Changing a minibinder against a DUF5071 domain-containing protein

The target was a DUF5071 domain-containing protein from Alphaproteobacteria.

Target sequence: MTQEAVSRLCRIVPVLSDQLGPAQLDAAVRLLDALVHPLSSDDIRALMRLLPREGDLAHGLNWTILHAIEASPDWPLWDTLEDRESERVRIFLVRLANDGCHPPWERGEG

Starting minibinder sequence: PTIEEKLEEEKKENPEQKDLFEKALKHLREGKDPLDDLKDIQEVLFFINDYDAAYRVRNIYIEIVRQQQ

Predicted structure:
Amino acid sequence: MTQEAVSRLCRIVPVLSDQLGPAQLDAAVRLLDALVHPLSSDDIRALMRLLPREGDLAHGLNWTILHAIEASPDWPLWDTLEDRESERVRIFLVRLANDGCHPPWERGEG
Amino acid sequence: PTIEEKLEEEKKENPEQKDLFEKALKHLREGKDPLDDLKDIQEVLFFINDYDAAYRVRNIYIEIVRQQQ
């Protein structure tokens, strides 16, 4: 189940982008500030769908979302991180590796 | 405080990123768009897990976007 702030954010925009109008930007900031932490796994999956696959920071809101996801005790959700062709997946993986956290498919020694 | 004053304070508070902030300040003072510079700074600050600084730079970024609208 996703929390109300996440559901509302998804209704405002299908993807967060640098092209948000002023009212959408203000609403997105308010909703991100209103997130209830820790995020559930459903919240994480919904927010990851709002992130552009490549190139667009949504004025830095993508970093706000990334931080909120990483603060969840349910994170990492390794099944969301299998597509290394996605720039956002690579960003998460680099950050996890810097914290000493490696995906199970890379830690296997047998 | 002005955008310039906020960036000078962030440069002072984040000396390891001084060169990046100086680049953003140079562009701002020349009337060029500093948003790409601030994007780069946010990325570095998230890379080193300085979320408080990254959040402050994000807010400066958004303030500039609002002024451009």

All structures here were predicted, and every binding outcome was computed from their interfaces rather than measured.

The first mutant, R58->H, ranked lower than the starting design. In binder helix 4, R58 had rested against target G60 and L61 and hydrogen-bonded to target T64. Histidine may have lacked the reach to do the same, but the mutant could not be placed reliably, so its contacts were unknown.

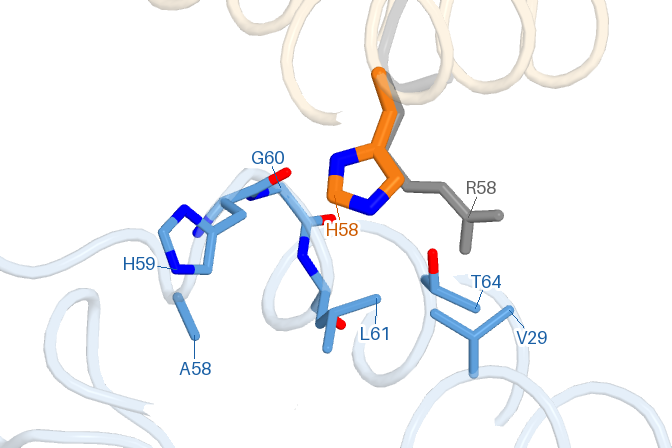
R58->H overlaid on the earlier pose near target G60, L61 and T64, with the old side chain gray, the new one orange and target residues blue. Throughout, dashed lines are the polar contacts of just the one model drawn; the discussion ignores those that don't recur across predictions.

E43->D, in binder helix 3, was predicted to be deleterious. The glutamate had lain against target W63, and aspartate offers the same charge on a chain one carbon shorter. The model settled on no trustworthy arrangement of this complex, leaving the cause uncertain.

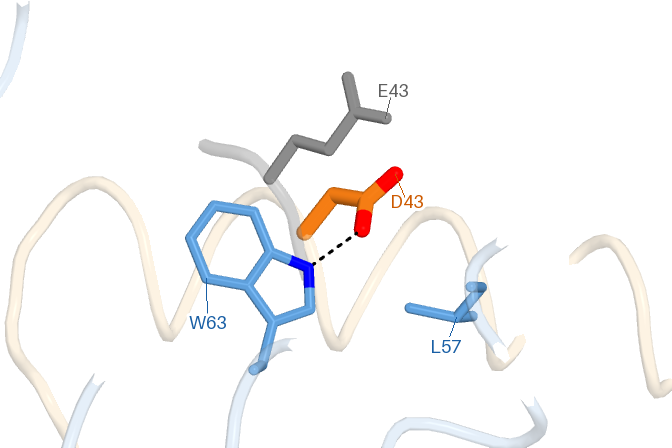
E43->D beside target L57 and W63.

E43->K + F46->L was predicted to be neutral, so the starting sequence remained the working design. Lysine exchanged the contact with target W63 for a salt bridge to target D56. Leucine still touched W63 but gave up the phenylalanine's contacts with target H67 and R95, while binder A54, Y55 and R58 came to rest on W63. Gains and losses may have cancelled out.

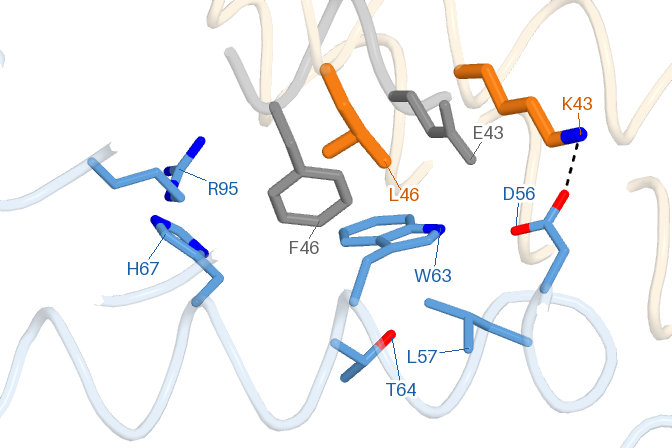
E43->K + F46->L with target D56, W63, H67 and R95.

Y61->H came out far ahead in the prediction and became the working design. The tyrosine in helix 4 had simply leaned on target H59, whereas histidine kept that contact and added a hydrogen bond to it. Binder Q42 also gained a hydrogen bond to the H59 backbone, and binder I62 met target L61. A smaller ring with nitrogens able to donate or accept a hydrogen bond probably fitted this target loop more closely.

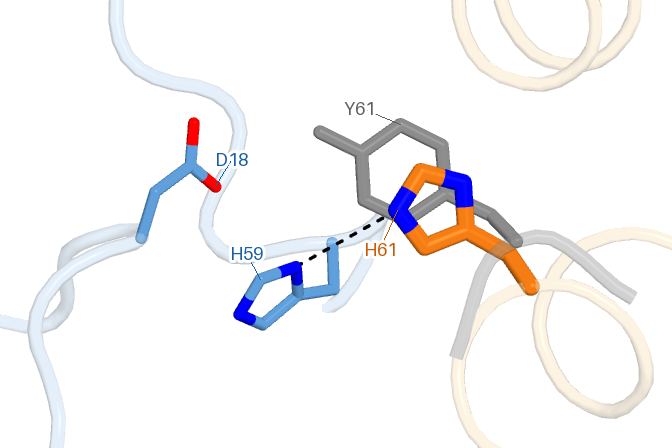
Y61->H with target D18 and H59.

D50->N + Q68->R was predicted to be beneficial, and both changes were kept. Neither binder position touched the target consistently before or after, and binder I62 lost its contact with target L61, so the contacts did not explain the gain. Both changes made the binder's net charge more positive, which might have mattered, but neither was tested alone.

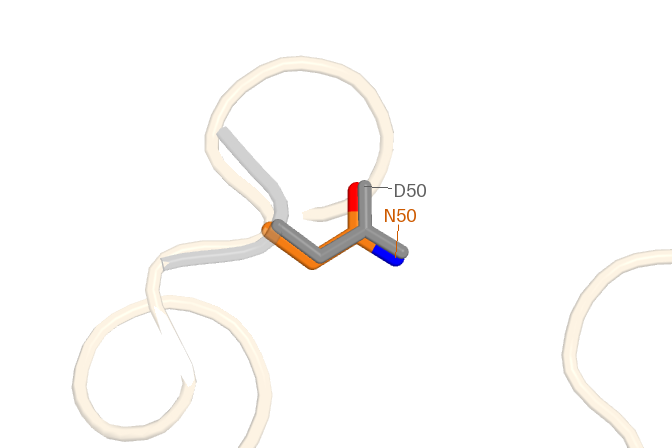
D50->N, with no target residue near enough to be drawn.

E43->Q + R58->L ranked far lower than the working design. Leucine preserved the packing against target G60 and L61, but could form neither the arginine's salt bridge to target D33 nor its hydrogen bond to target T64. Glutamine lost the contact with target W63, and binder V65 parted from target H59. Losing the arginine's polar bonds was a plausible cause, although the two changes could not be separated.

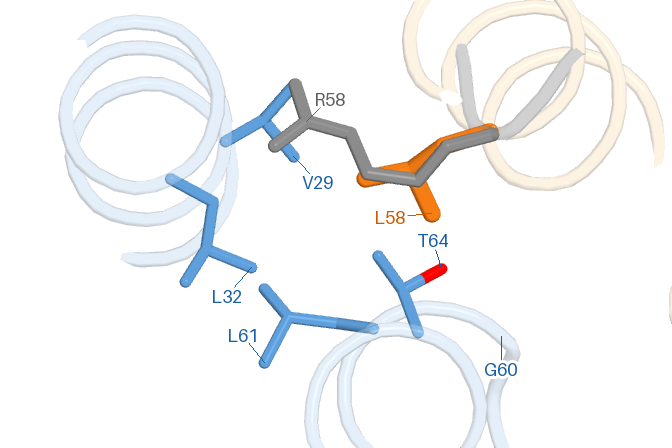
R58->L near target G60, L61 and T64, with the old binder overlaid on the new pose.

Y51->I was predicted to diminish binding sharply. The tyrosine, early in helix 4, had lain against target H67 and hydrogen-bonded to target R95. Isoleucine kept only the H67 contact, and binder Q42 lost its bond to the backbone of target H59. The change removed both a flat ring and a hydroxyl group, so this mutant alone could not show which mattered.

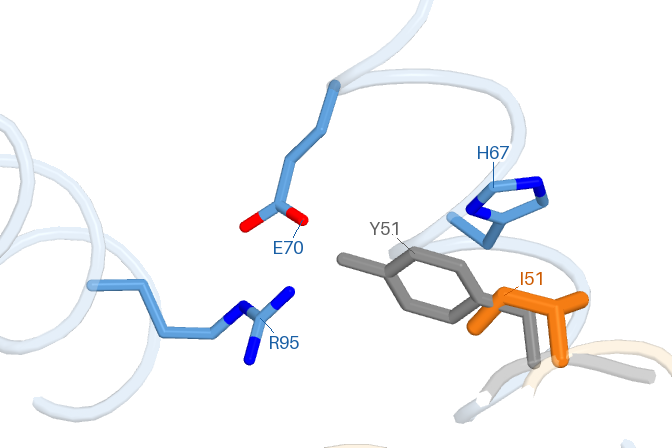
Y51->I with target H67, E70 and R95.

F46->E came out far behind in the prediction. From helix 3, the phenylalanine had nestled among target W63, L66, H67 and R95. Glutamate still touched W63 and H67, even hydrogen-bonding to the latter, but no longer packed against L66 or R95. Neighboring binder F47 also lost its hold on target W63 and I91. A carboxylate is costly to strip of water, and the new bond probably could not repay that cost in a partly nonpolar site.

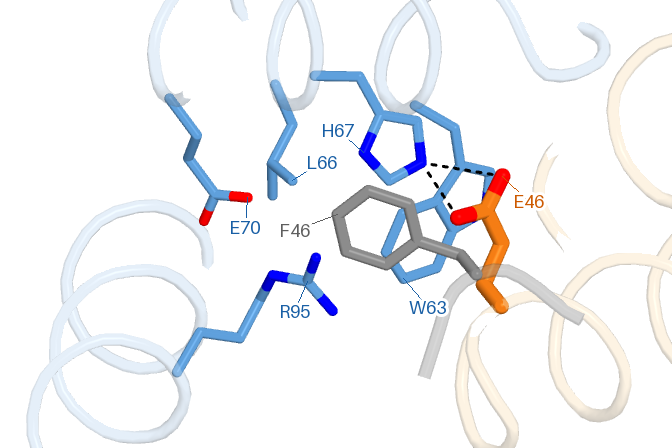
F46->E among target W63, L66, H67, E70 and R95.

Q42->T was predicted to be strongly deleterious. The glutamine had stretched from helix 3 to hydrogen-bond with the backbone of target H59, while threonine sat against target W63 instead. Threonine is shorter and branches close to the backbone, which helices tend to disfavor, so either reach or shape may have been responsible.

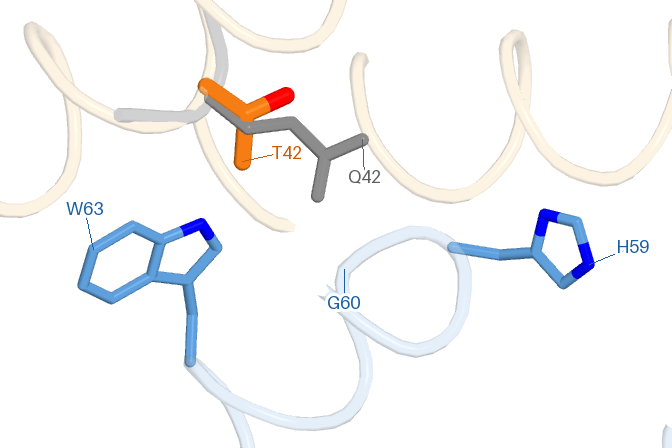
Q42->T with target H59, G60 and W63.

K32->E + F47->L ranked much lower. Binder position 32, in a loop, made no lasting target contact with either side chain. At position 47, the phenylalanine had covered target W63 and I91, whereas leucine only grazed target R95. The lost aromatic packing was the more visible explanation, though the charge reversal could also have contributed.

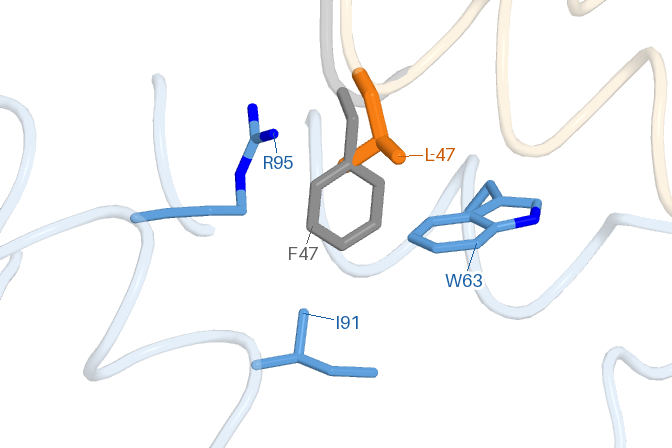
F47->L with target W63, I91 and R95.

F47->Y was predicted to diminish binding greatly. Tyrosine left target W63 and I91 and merely brushed target R95 and N98, while binder N49 lost its hydrogen bond to R95. An aromatic ring was evidently not sufficient here, perhaps because the added hydroxyl could not be accommodated where phenylalanine had sat.

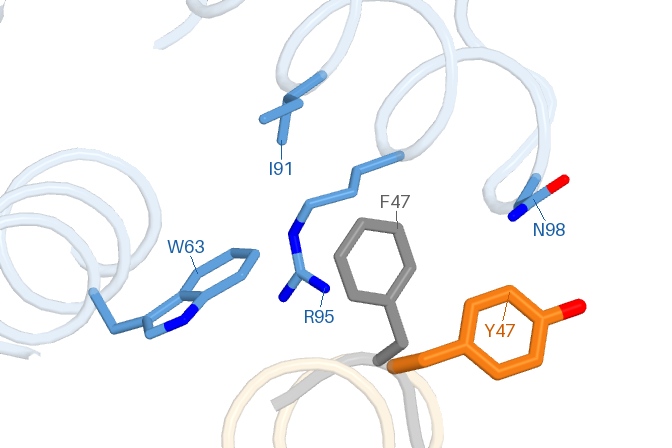
F47->Y with target W63, I91, R95 and N98.

E43->D + N49->F fell far behind in the prediction. Aspartate stayed against target W63 and hydrogen-bonded to it, but phenylalanine in the binder loop replaced the asparagine's bond to target R95 with a glancing touch. Binder F46 also lost its packing against target L66 and R95, and binder Q42 its bond to target H59. Since E43->D had already ranked lower alone, the drop could not be assigned to position 49 only.

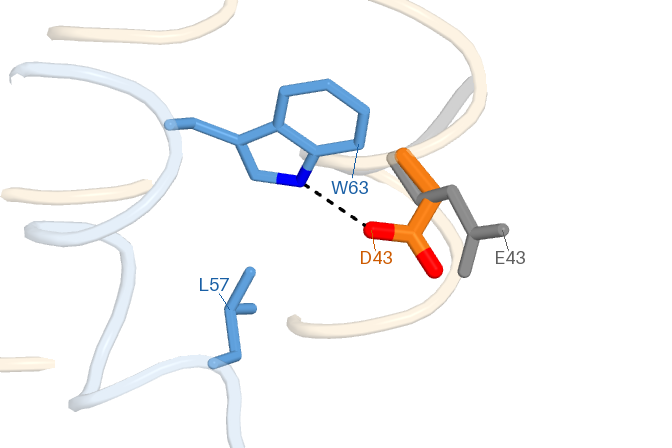
E43->D near target L57 and W63.

A54->V was predicted to boost binding and joined the working design. The alanine in helix 4 had made no consistent target contact, whereas valine reached target W63, probably filling a small gap beside its ring. Binder I62 regained target L61, and binder Q42 traded its bond to the backbone of target H59 for contact with W63. That hydrogen bond therefore appeared dispensable, at least with valine present.

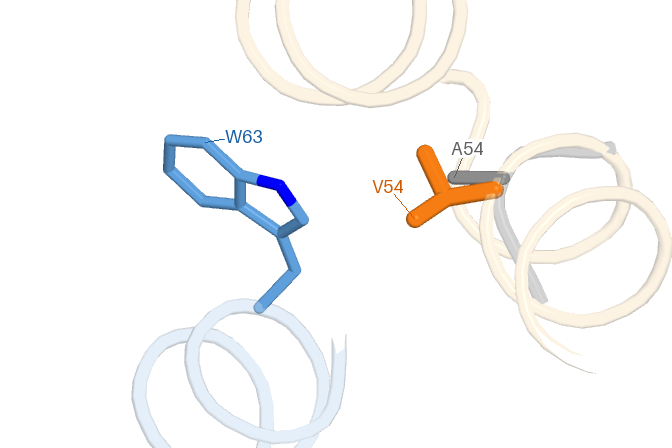
A54->V beside target W63.

F46->Y + H61->E came out about level in the prediction and was not kept. Tyrosine retained the phenylalanine's contacts and added hydrogen bonds to target E70 and the backbone of target L66 and H67. Glutamate preserved the bond to target H59 but put its negative charge near target D18, and binder F47 and I62 lost some packing. A gain at one position may have offset a penalty at the other, but neither change was isolated.

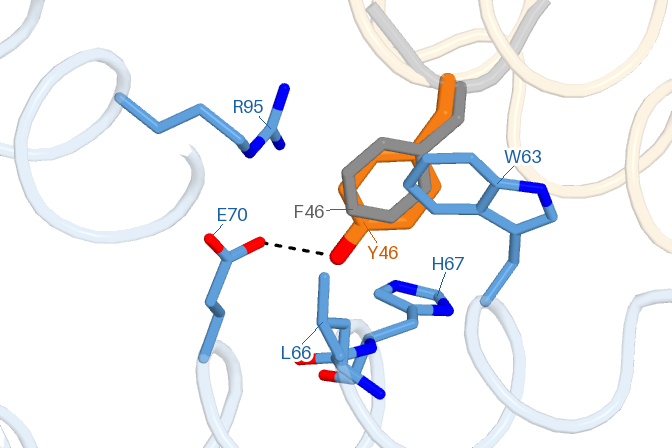
F46->Y among target W63, L66, H67, E70 and R95.

Y51->V + V54->I ranked lower. Valine at binder position 51 still touched target H67 but could not bond to target R95, much like the earlier isoleucine. At position 54, isoleucine hardly met target W63 despite its greater size. Binder F47 also lost W63, and binder Y55 shifted from target D33 to T64. The missing ring, a poorer fit at 54, or both could have accounted for the result.

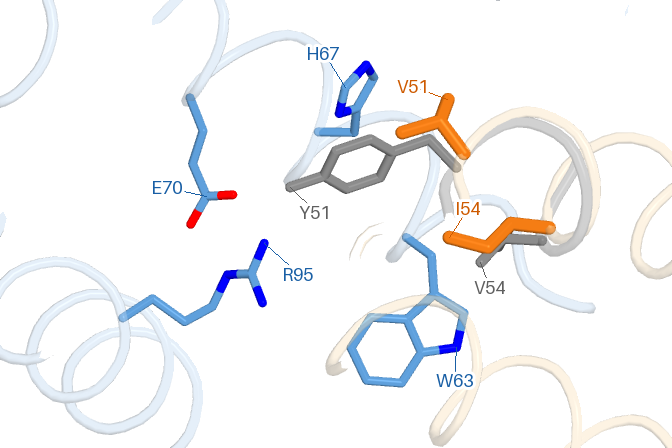
Y51->V + V54->I with target W63, H67, E70 and R95.

N49->Y + Q69->Y was predicted to be highly deleterious. Binder N49 had hydrogen-bonded to target R95, and Q69, at the binder's end, had rested on target P22. The modelled complex was too uncertain to reveal new contacts. An aromatic residue at 49 had again accompanied a large drop, though again alongside another change.

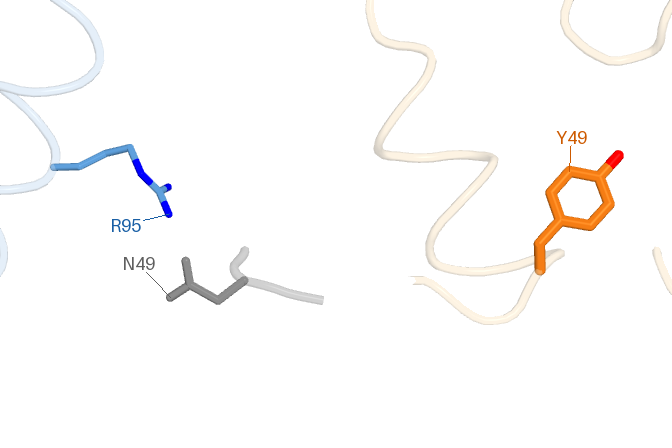
N49->Y overlaid on the earlier pose near target R95.

I62->H came out behind in the prediction. The isoleucine in helix 4 had fitted against target V29, H59 and L61. Histidine instead touched target L25 and bonded to the H59 backbone. Farther off, binder Q42 and V54 lost target W63, and binder Y55 lost its hydrogen bond to target D33. This largely nonpolar patch seemed better served by an aliphatic side chain than by a polar ring.

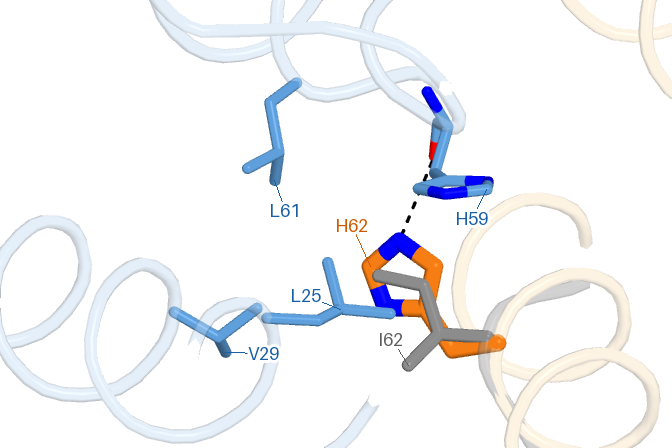
I62->H with target L25, V29, H59 and L61.

Y51->F was predicted to be neutral, and the working design kept its tyrosine. Phenylalanine stayed against target H67 without the hydrogen bond to target R95, and binder I62 lost target L61. Isoleucine at 51 had lacked the same bond and ranked far lower, which suggested that the aromatic ring mattered more than the hydroxyl.

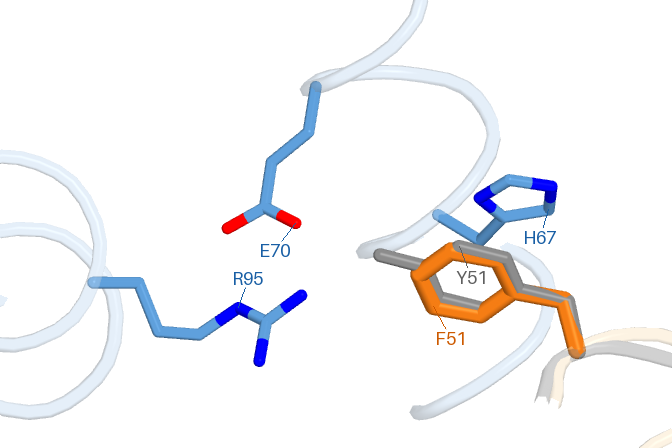
Y51->F with target H67, E70 and R95.

The best design overall carried Y61->H + D50->N + Q68->R + A54->V. It ranked far higher than the start, and its interface was predicted with confidence.

Final sequence: PTIEEKLEEEKKENPEQKDLFEKALKHLREGKDPLDDLKDIQEVLFFINNYDAVYRVRNIHIEIVRQRQ

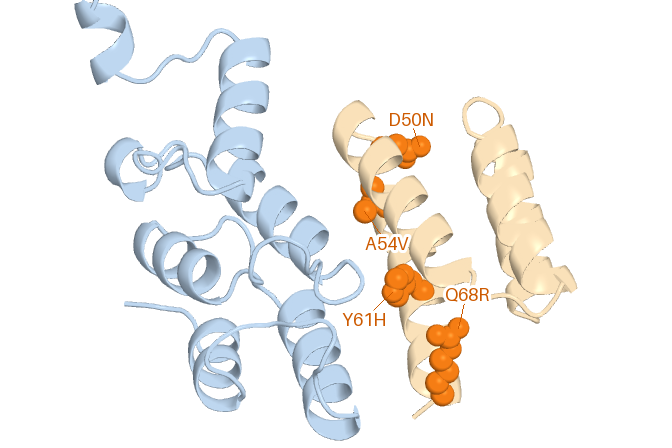
The whole final complex, with the target pale blue, the binder pale orange and side chains that differ from the start as orange spheres.

The predictions favored a binder whose helices 3 and 4 surrounded target W63 with well-fitted side chains: phenylalanine at 47, valine at 54, and the long chains of Q42 and E43. Binder position 46 suited phenylalanine, with leucine and tyrosine tolerated in paired changes, while position 51 called for an aromatic ring against target H67. Nonpolar I62 suited the patch around target V29 and L61.

Around that core, the predictions favored histidine at binder position 61 bonding to target H59, arginine at 58 reaching target D33 and T64, and, less certainly, asparagine at 49 bonding to target R95. Binder K39 and R66 formed salt bridges to target D18 and D26 but were never varied. The changes to avoid were shorter replacements at binder positions 42, 43 and 58, a negative charge at 46, tyrosine and possibly leucine at 47, branched aliphatic residues at 51, histidine at 62, and probably bulky rings at 49. A new hydrogen bond tended to be favored only when the packing around it survived.